# Mutating a minibinder against an S24/S26 peptidase domain protein

The target is a peptidase S24/S26A/S26B/S26C domain-containing protein from Pseudomonadota.

Target sequence: MLNDAALVLPELGSAQAGFPSPAADLQEKAIDLGQVLVTHPQATFLIRARGHSMIDAGIHDNAILVVDRALKPQHMDIVVAVVDGEFTIKHLWKRGGRPKLKAANPTFPDITPKDGQTLEIWGVVTAGINQYRK

Starting binder sequence: SLFENFPLTEENIKFFVKLVKKLAEKKGSGETLIKNIFYQFPLSEEQKERLKKRFREAGLIPQ

The two are predicted to dock like this:
Amino acid sequence: MLNDAALVLPELGSAQAGFPSPAADLQEKAIDLGQVLVTHPQATFLIRARGHSMIDAGIHDNAILVVDRALKPQHMDIVVAVVDGEFTIKHLWKRGGRPKLKAANPTFPDITPKDGQTLEIWGVVTAGINQYRK
Amino acid sequence: SLFENFPLTEENIKFFVKLVKKLAEKKGSGETLIKNIFYQFPLSEEQKERLKKRFREAGLIPQ
């Protein structure tokens, strides 16, 4: 649960990457980041991503992940899962057969749990925040 | 504040106890998962002790 989620910040206009355009008057609009990022406050948590298996989904190592435990995981959701006691962040593959976990990085293997392995889903990742300067 | 603590809710505690129990039943010990939980979730020392108490009450660690 996010105890200090009432962080309201101005949202300014869009900035184009690479080619600056003449700015229209920037319009200040207040954004409550807790309301934007959190649908179920009593079931939503922040954790850190570890590793590089989801980089093609825009999740870098040490990214802050917003995880919603009230959501029912759906096909291709990004999930925090536990396989044989190891936490992992992967796409959930739910197309026929047993559920599988797929990396968003072609250099990482997919995980297809076998007999004797456990797969538990802790929550659905709804947002990620990559920090570039601390 | 927004990023200072992981809230250790009763639901999360129950989930962790369940996972550690399952691993211990299959592998003979849940110790690796306990370490992984403390690594993945930034808990204060008080929160760590609360969770360890629940593991001990469930018979998953000694004392």

All structures and binding effects described here come from computed models of the complex, not from measurements.

## Trial 1: T32K

Thr32 sits in the second helix of the starting binder, which has no reliable predicted position on the target. Does the T32K mutation enhance binding?

Prediction: No, modelled binding is about the same.

A long, positively charged side chain leaves the placement uncertain, and the starting design remains the parent sequence.

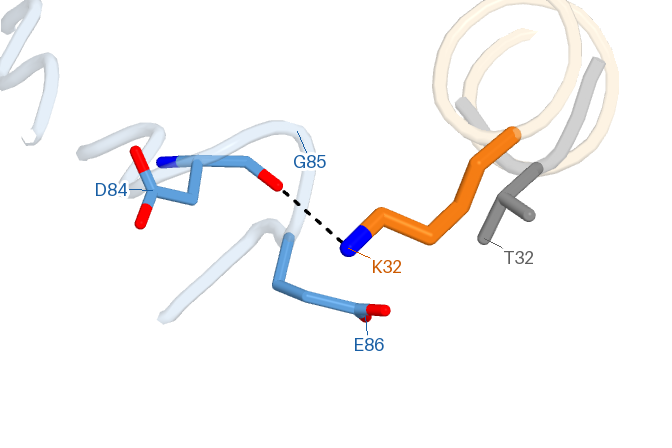
T32K, with the old side chain in gray, the new one in orange, and target residues Asp84, Gly85 and Glu86 in blue. The close-ups each come from a single predicted structure, whose polar contacts are dashed; the text goes by what most predictions agree on, which may be fewer bonds.

## Trial 2: E11W

Glu11, in the binder's first helix, has no contacts that can be assigned. If the binder carried E11W, would its binding get stronger?

Prediction: No, it is expected to stay about the same.

Tryptophan offers a large surface to bury, but no dependable binding mode emerges. The mutation is dropped.

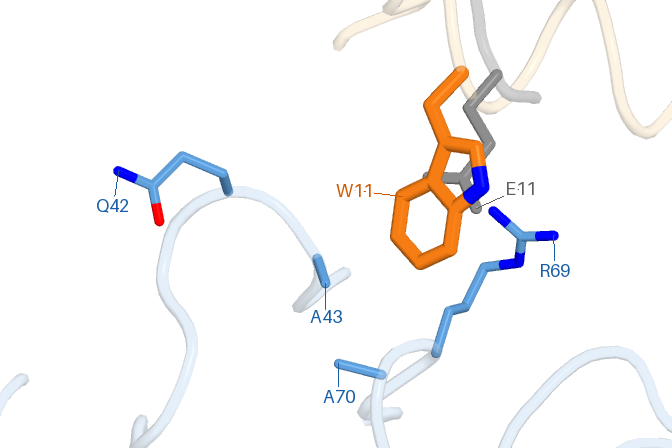
E11W with target residues Gln42, Ala43, Arg69 and Ala70.

## Trial 3: F3M

Phe3 lies in the binder's opening loop, also without defined partners. Following F3M, how does the binder compare with the parent sequence?

Prediction: It binds comparably in the model.

The flexible methionine finds no consistent contact with the target, and Phe3 stays.

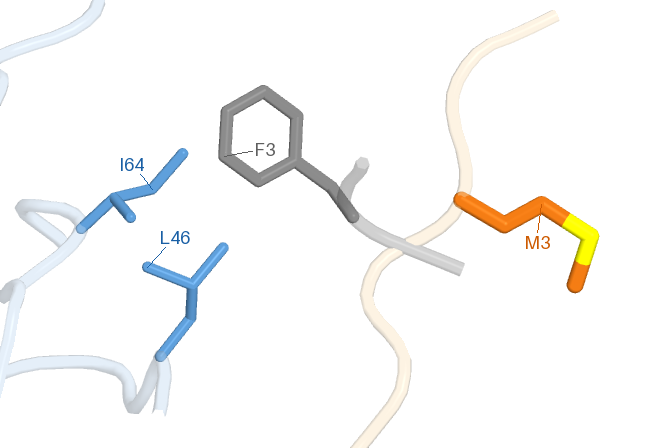
F3M with target residues Leu46 and Ile64.

## Trial 4: Q40K

Gln40 ends the binder's second helix, and its contacts are unresolved. What does Q40K do to binding?

Prediction: It has no appreciable computed effect.

The added positive charge does not settle the binder onto a site, so the parent sequence is unchanged.

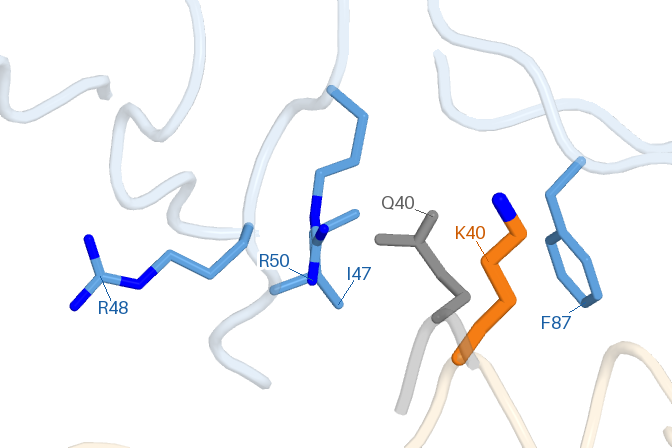
Q40K with target residues Ile47, Arg48, Arg50 and Phe87.

## Trial 5: K22N

Lys22, in the binder's first helix, has no established partner. Is binding increased, decreased or unchanged by K22N?

Prediction: Essentially unchanged in the model.

With the shorter, neutral asparagine, the binder's position is still uncertain. Lys22 is retained.

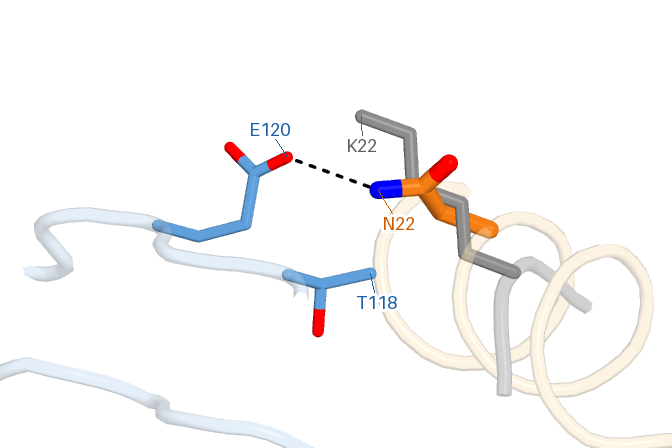
K22N with target residues Thr118 and Glu120.

## Trial 6: L33H

Leu33 is a hydrophobic residue in the binder's second helix, with no trustworthy contacts to inspect. Does L33H compromise binding?

Prediction: Yes, predicted binding is compromised.

Neither version docks convincingly, so contacts cannot explain the loss. The polar histidine may be a poor substitute in hydrophobic packing. Leu33 stays.

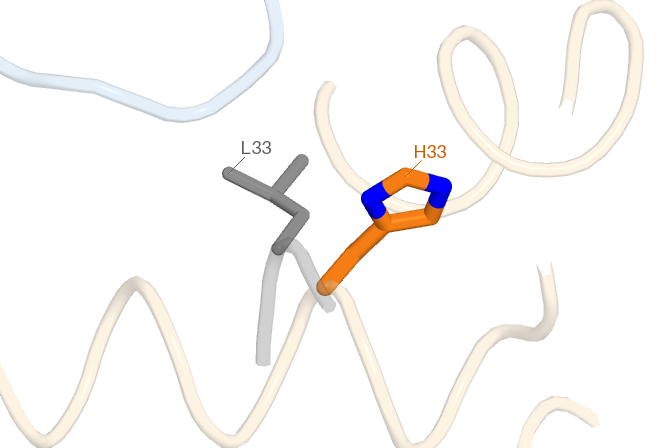
L33H, with the old binder laid onto the new pose and no target residue close enough to draw.

## Trial 7: L23V

Leu23 belongs to the binder's first helix, and its partners are likewise unknown. Does the L23V variant enhance binding?

Prediction: No, it reduces modelled binding.

The placement remains unreliable and offers no explanation. One possibility is that valine, which branches close to the backbone, suits the helix less well. The mutation is discarded.

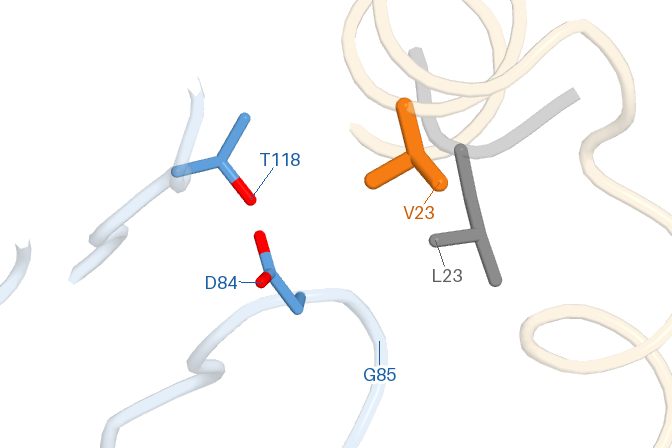
L23V with target residues Asp84, Gly85 and Thr118.

## Trial 8: P42I

Pro42 sits in the loop after the binder's second helix, without assignable contacts. If the binder carried P42I, would its binding get stronger?

Prediction: Yes, it is expected to get much stronger.

The binder now adopts a well-defined position. Its Ile42 forms a backbone-to-backbone hydrogen bond with target Leu46 and rests against the target's strand residues Leu46, Ile47, Arg48 and Ile64.

Proline has no backbone NH to donate, whereas isoleucine has one and favors an extended conformation. The mutation probably lets the loop pair with the target strand while adding hydrophobic contact. The P42I variant becomes the parent sequence.

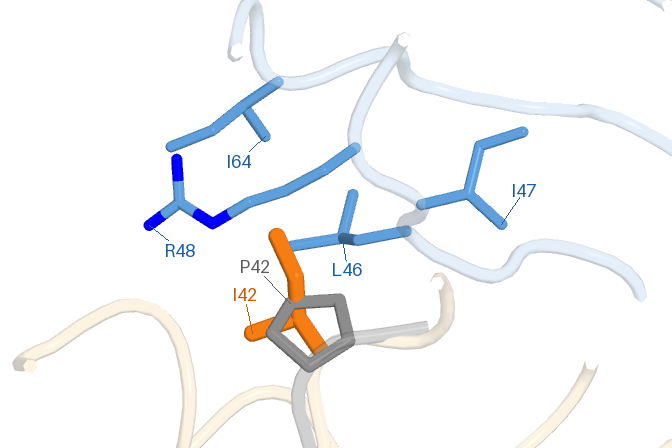
P42I, with the old binder laid onto the new pose, alongside target residues Leu46, Ile47, Arg48 and Ile64.

## Trial 9: N12D

In the new parent sequence, Asn12 of the first helix hydrogen-bonds to target Arg69 and to the backbone of target Thr44. Following N12D, how does the binder compare?

Prediction: Its computed binding is far worse.

Asp12 makes a salt bridge with target Arg69 and touches target Phe45, but the Thr44 bond disappears and the binder shifts. Binder residues Phe6, Pro7 and Leu8 pick up contacts, while Thr9 loses target Gln42 and Phe3 loses target Ile64.

Unlike asparagine, a charged aspartate side chain cannot donate a hydrogen bond, and the salt bridge apparently does not compensate. Asn12 stays.

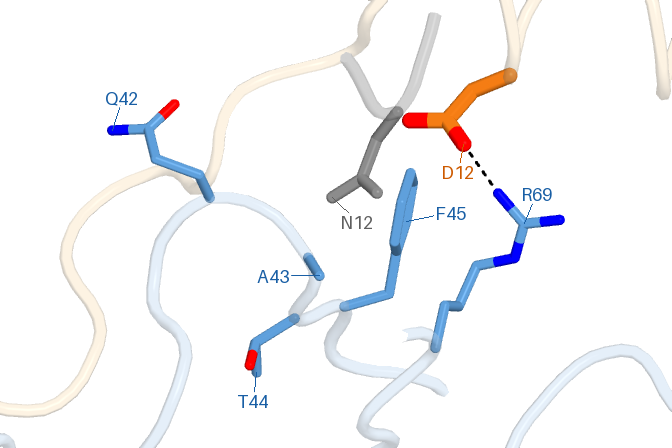
N12D with target residues Gln42, Ala43, Thr44, Phe45 and Arg69.

## Trial 10: F3L

The binder's Phe3 now nestles against target Leu46, Ile64, Ile129 and Gln131. What does F3L do to binding?

Prediction: It severely impairs modelled binding.

Of those partners, Leu3 keeps only Leu46. Binder Leu8 gains contact with target Phe45, but Glu11 loses target Gln42, Asn12 loses its bond to target Thr44, and Leu19 leaves target Trp122. Leucine seems too small to span this patch, with consequences that reach into the first helix. Phe3 is kept.

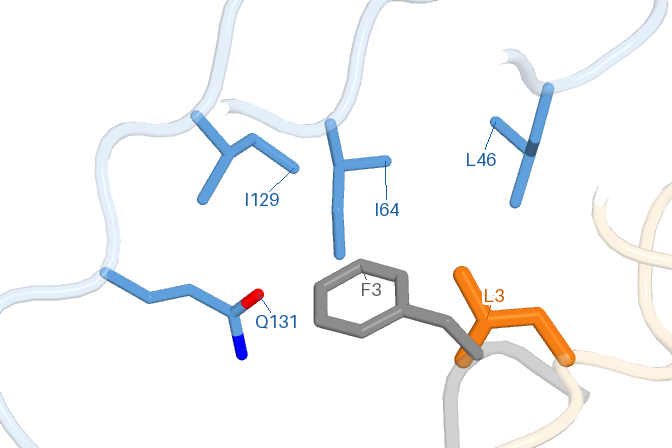
F3L with target residues Leu46, Ile64, Ile129 and Gln131.

## Trial 11: F15L

Phe15, in the binder's first helix, lies against target Arg69 and Trp122. Is binding increased, decreased or unchanged by F15L?

Prediction: Greatly decreased in the model.

Leu15 touches the same residues, and new contacts appear at binder Leu2, Asn12 and Leu23. However, binder Phe3 comes away from target Leu46, Ile64 and Ile129. A flat ring suits both arginine and tryptophan, and it may also hold the binder at the angle that seats Phe3. The parent sequence keeps Phe15.

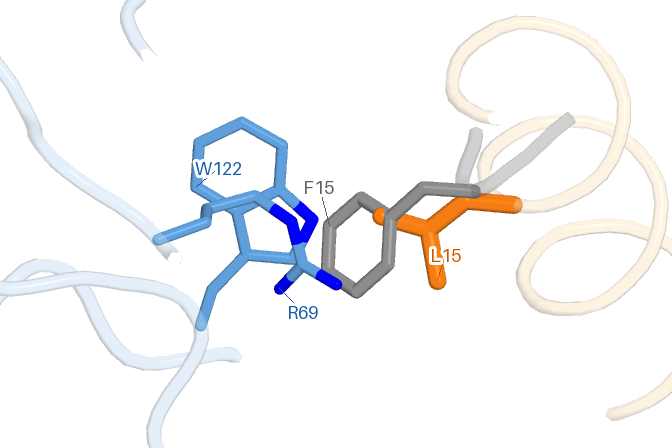
F15L with target residues Arg69 and Trp122.

## Trial 12: F16Y

Next along the binder's helix, Phe16 contacts target Phe45 and Trp122. Does F16Y compromise binding?

Prediction: It doesn't; it strengthens predicted binding.

Tyr16 keeps target Trp122 but no longer touches Phe45, and binder Ile42 loses contact with target Ile47. These changes do not explain the gain, and the added hydroxyl shows no hydrogen bond to the target. The parent sequence is now F16Y/P42I.

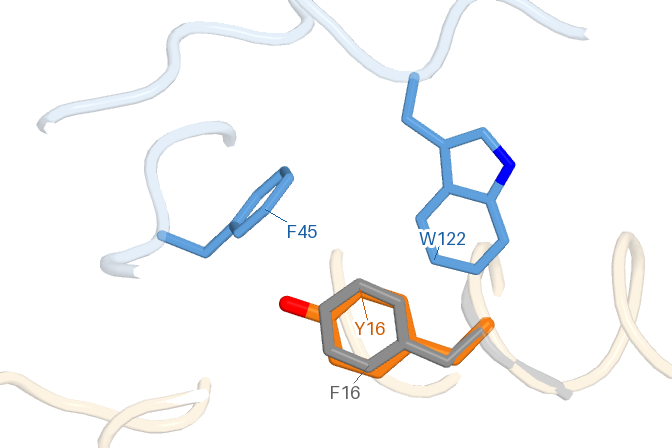
F16Y with target residues Phe45 and Trp122.

## Trial 13: N36R

Asn36, in the binder's second helix, hydrogen-bonds to target Glu86 and the backbone of target Gly85 while touching target Phe87. Does N36R enhance binding?

Prediction: No, it reduces computed binding.

Arg36 forms a salt bridge with Glu86 and stays against Phe87, but gives up the backbone bond. Target Gly85 also trades its contact with binder Leu33 for one with Leu23. The short amide probably fits this target loop better than a long, charged side chain does, and Asn36 stays.

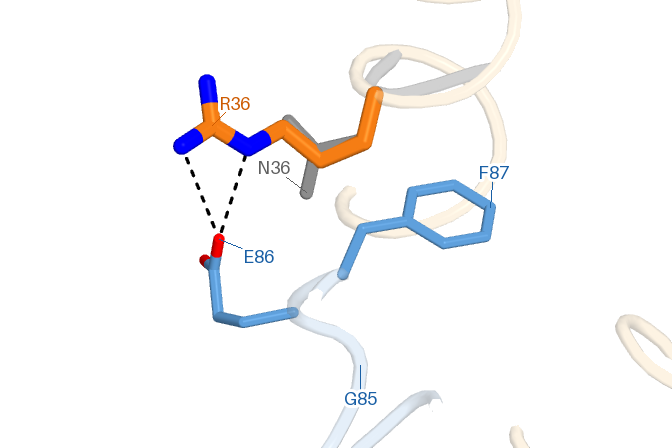
N36R with target residues Gly85, Glu86 and Phe87.

## Trial 14: Q40S

The binder's Gln40 touches target Ile47 and Arg50, and both its backbone and its side chain hydrogen-bond to the backbone of target Arg48. With Q40S, would binding get stronger?

Prediction: No, it is expected to stay about the same.

Ser40 preserves the backbone pairing and the Ile47 contact, losing the side-chain bond and Arg50. This suggests that the main chain does much of the work here. The mutation is not carried forward.

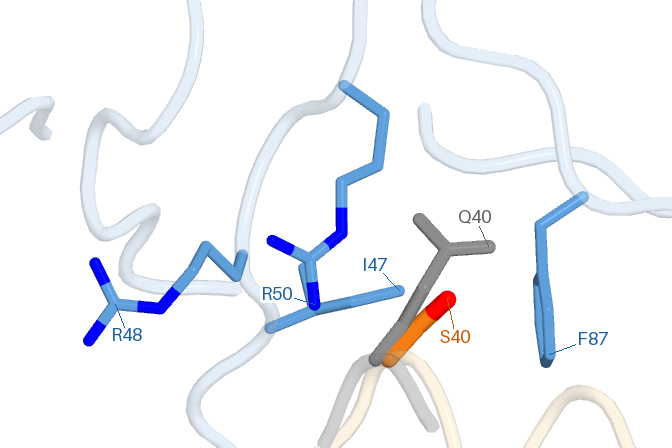
Q40S with target residues Ile47, Arg48, Arg50 and Phe87.

## Trial 15: L19M

Leu19, in the binder's first helix, rests on target Glu120 and Trp122. Following L19M, how does the binder compare with the parent sequence?

Prediction: It binds better in the model.

Met19 has the same partners, so the contacts alone do not account for the improvement. Its unbranched, flexible side chain may settle more closely against the tryptophan ring. The parent sequence becomes F16Y/L19M/P42I.

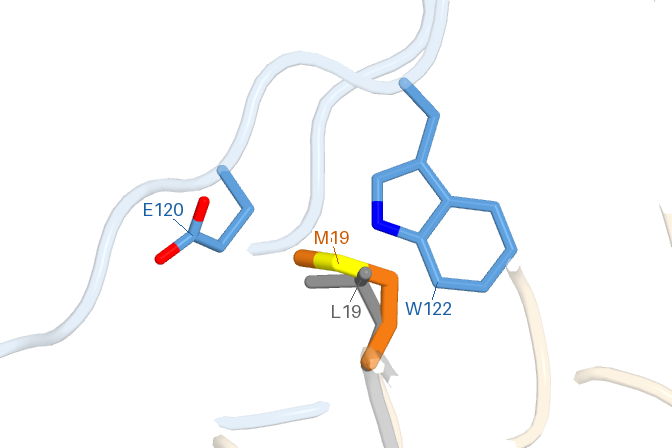
L19M with target residues Glu120 and Trp122.

## Trial 16: L33H

With the binder docked, its Leu33 sits among target Val82, Gly85, Phe87 and Trp122. What does L33H do to binding in this setting?

Prediction: It impairs modelled binding.

His33 only grazes Gly85. Binder Leu23 moves from target Asp84 to Val82, and binder Ile42 regains target Ile47. Binder Lys27 loses both its salt bridge to target Asp84 and its bond to the backbone of target Gly116. Histidine is probably too polar or the wrong shape for this largely hydrophobic patch, so Leu33 stays again.

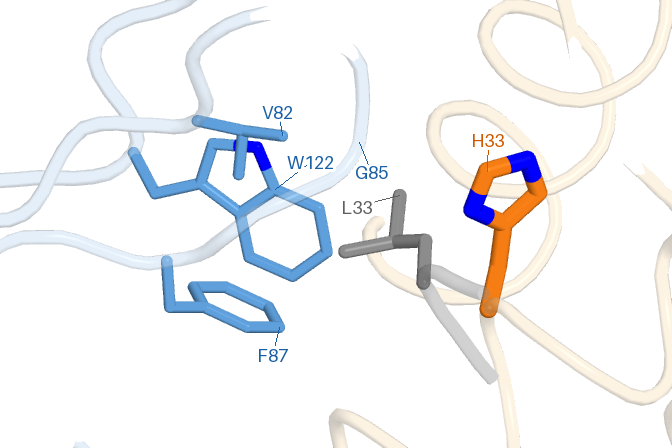
L33H with target residues Val82, Gly85, Phe87 and Trp122.

## Trial 17: F41R

Phe41, in the loop after the binder's second helix, contacts target Phe45, Ile47, Phe87 and Trp122. Is binding increased, decreased or unchanged by F41R?

Prediction: Sharply decreased in the model.

Arg41 retains only Phe45. The neighboring binder residue Gln40 also loses target Arg50 and its side-chain bond to target Arg48. The likely cause is that a charged group cannot replace a ring in such aromatic, nonpolar surroundings. The mutation is discarded.

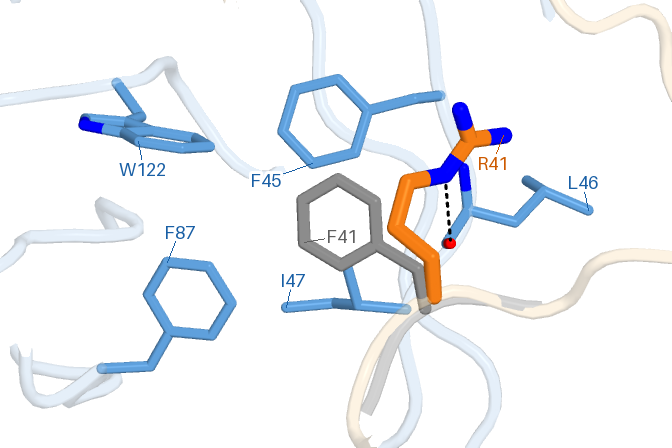
F41R with target residues Phe45, Leu46, Ile47, Phe87 and Trp122.

## Trial 18: Q40H

In the current parent sequence, Gln40 touches target Ile47, Arg50 and Phe87 and keeps its bonds to the backbone of target Arg48. Does Q40H compromise binding?

Prediction: No, predicted binding is intact, at about the same level.

His40 maintains the packing and the backbone pairing but lacks the side-chain bond, while binder Ile42 regains target Ile47. As with serine, that bond appears dispensable. The parent sequence keeps Gln40.

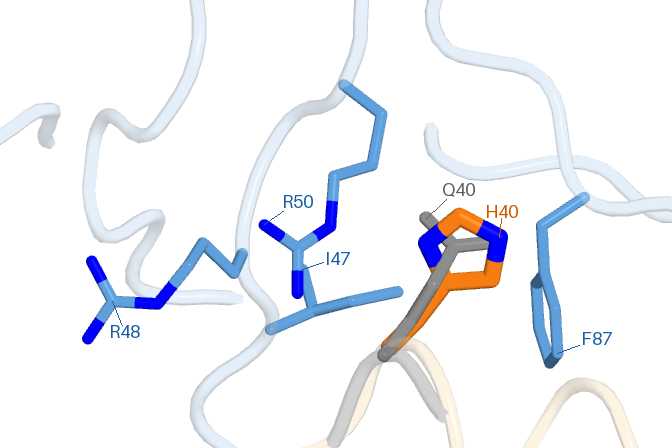
Q40H with target residues Ile47, Arg48, Arg50 and Phe87.

## The resulting design

The best design overall is F16Y/L19M/P42I. It has a confidently modelled interface and is predicted to bind far better than the starting binder, with the largest step coming from P42I.

Final sequence: SLFENFPLTEENIKFYVKMVKKLAEKKGSGETLIKNIFYQFILSEEQKERLKKRFREAGLIPQ

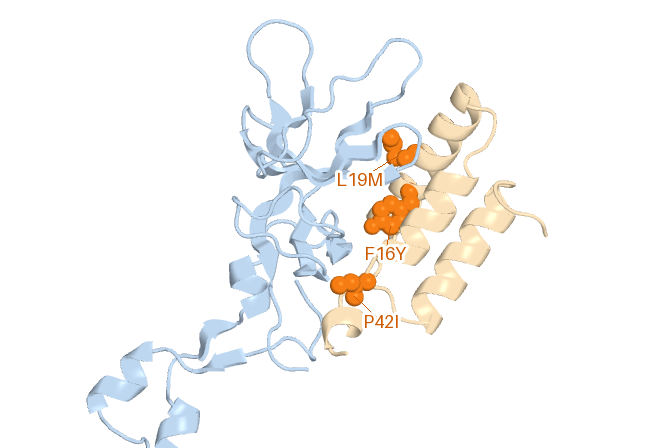
The whole final complex, with the target in pale blue, the binder in pale orange, and the side chains changed by F16Y/L19M/P42I as orange spheres.

## What this target wants from a binder

The predictions favor a binder that pairs its backbone with the target strand running from Leu46 to Arg48. Binder positions 40 and 42 supply that pairing. Isoleucine does far better than proline at 42, while glutamine, serine and histidine do comparably at 40.

They also favor hydrophobic cover over the target surface around Phe87 and Trp122. On the binder, that means phenylalanine at 15 and 41, leucine at 33, tyrosine over phenylalanine at 16, and methionine over leucine at 19. The binder's Phe3 ring covers a separate patch formed by target Leu46, Ile64 and Ile129.

For polar contacts, the models prefer asparagine at binder positions 12 and 36, where it bonds to the target backbone at Thr44 and Gly85, respectively. Binder Lys22 and Lys27 form salt bridges with target Glu120 and Asp84, though no trial isolates their value in the docked complex.

The predictions argue against shrinking binder Phe3 or Phe15 to leucine, putting polar or charged side chains at 33 or 41, and trading either asparagine's bond to the target backbone for a salt bridge.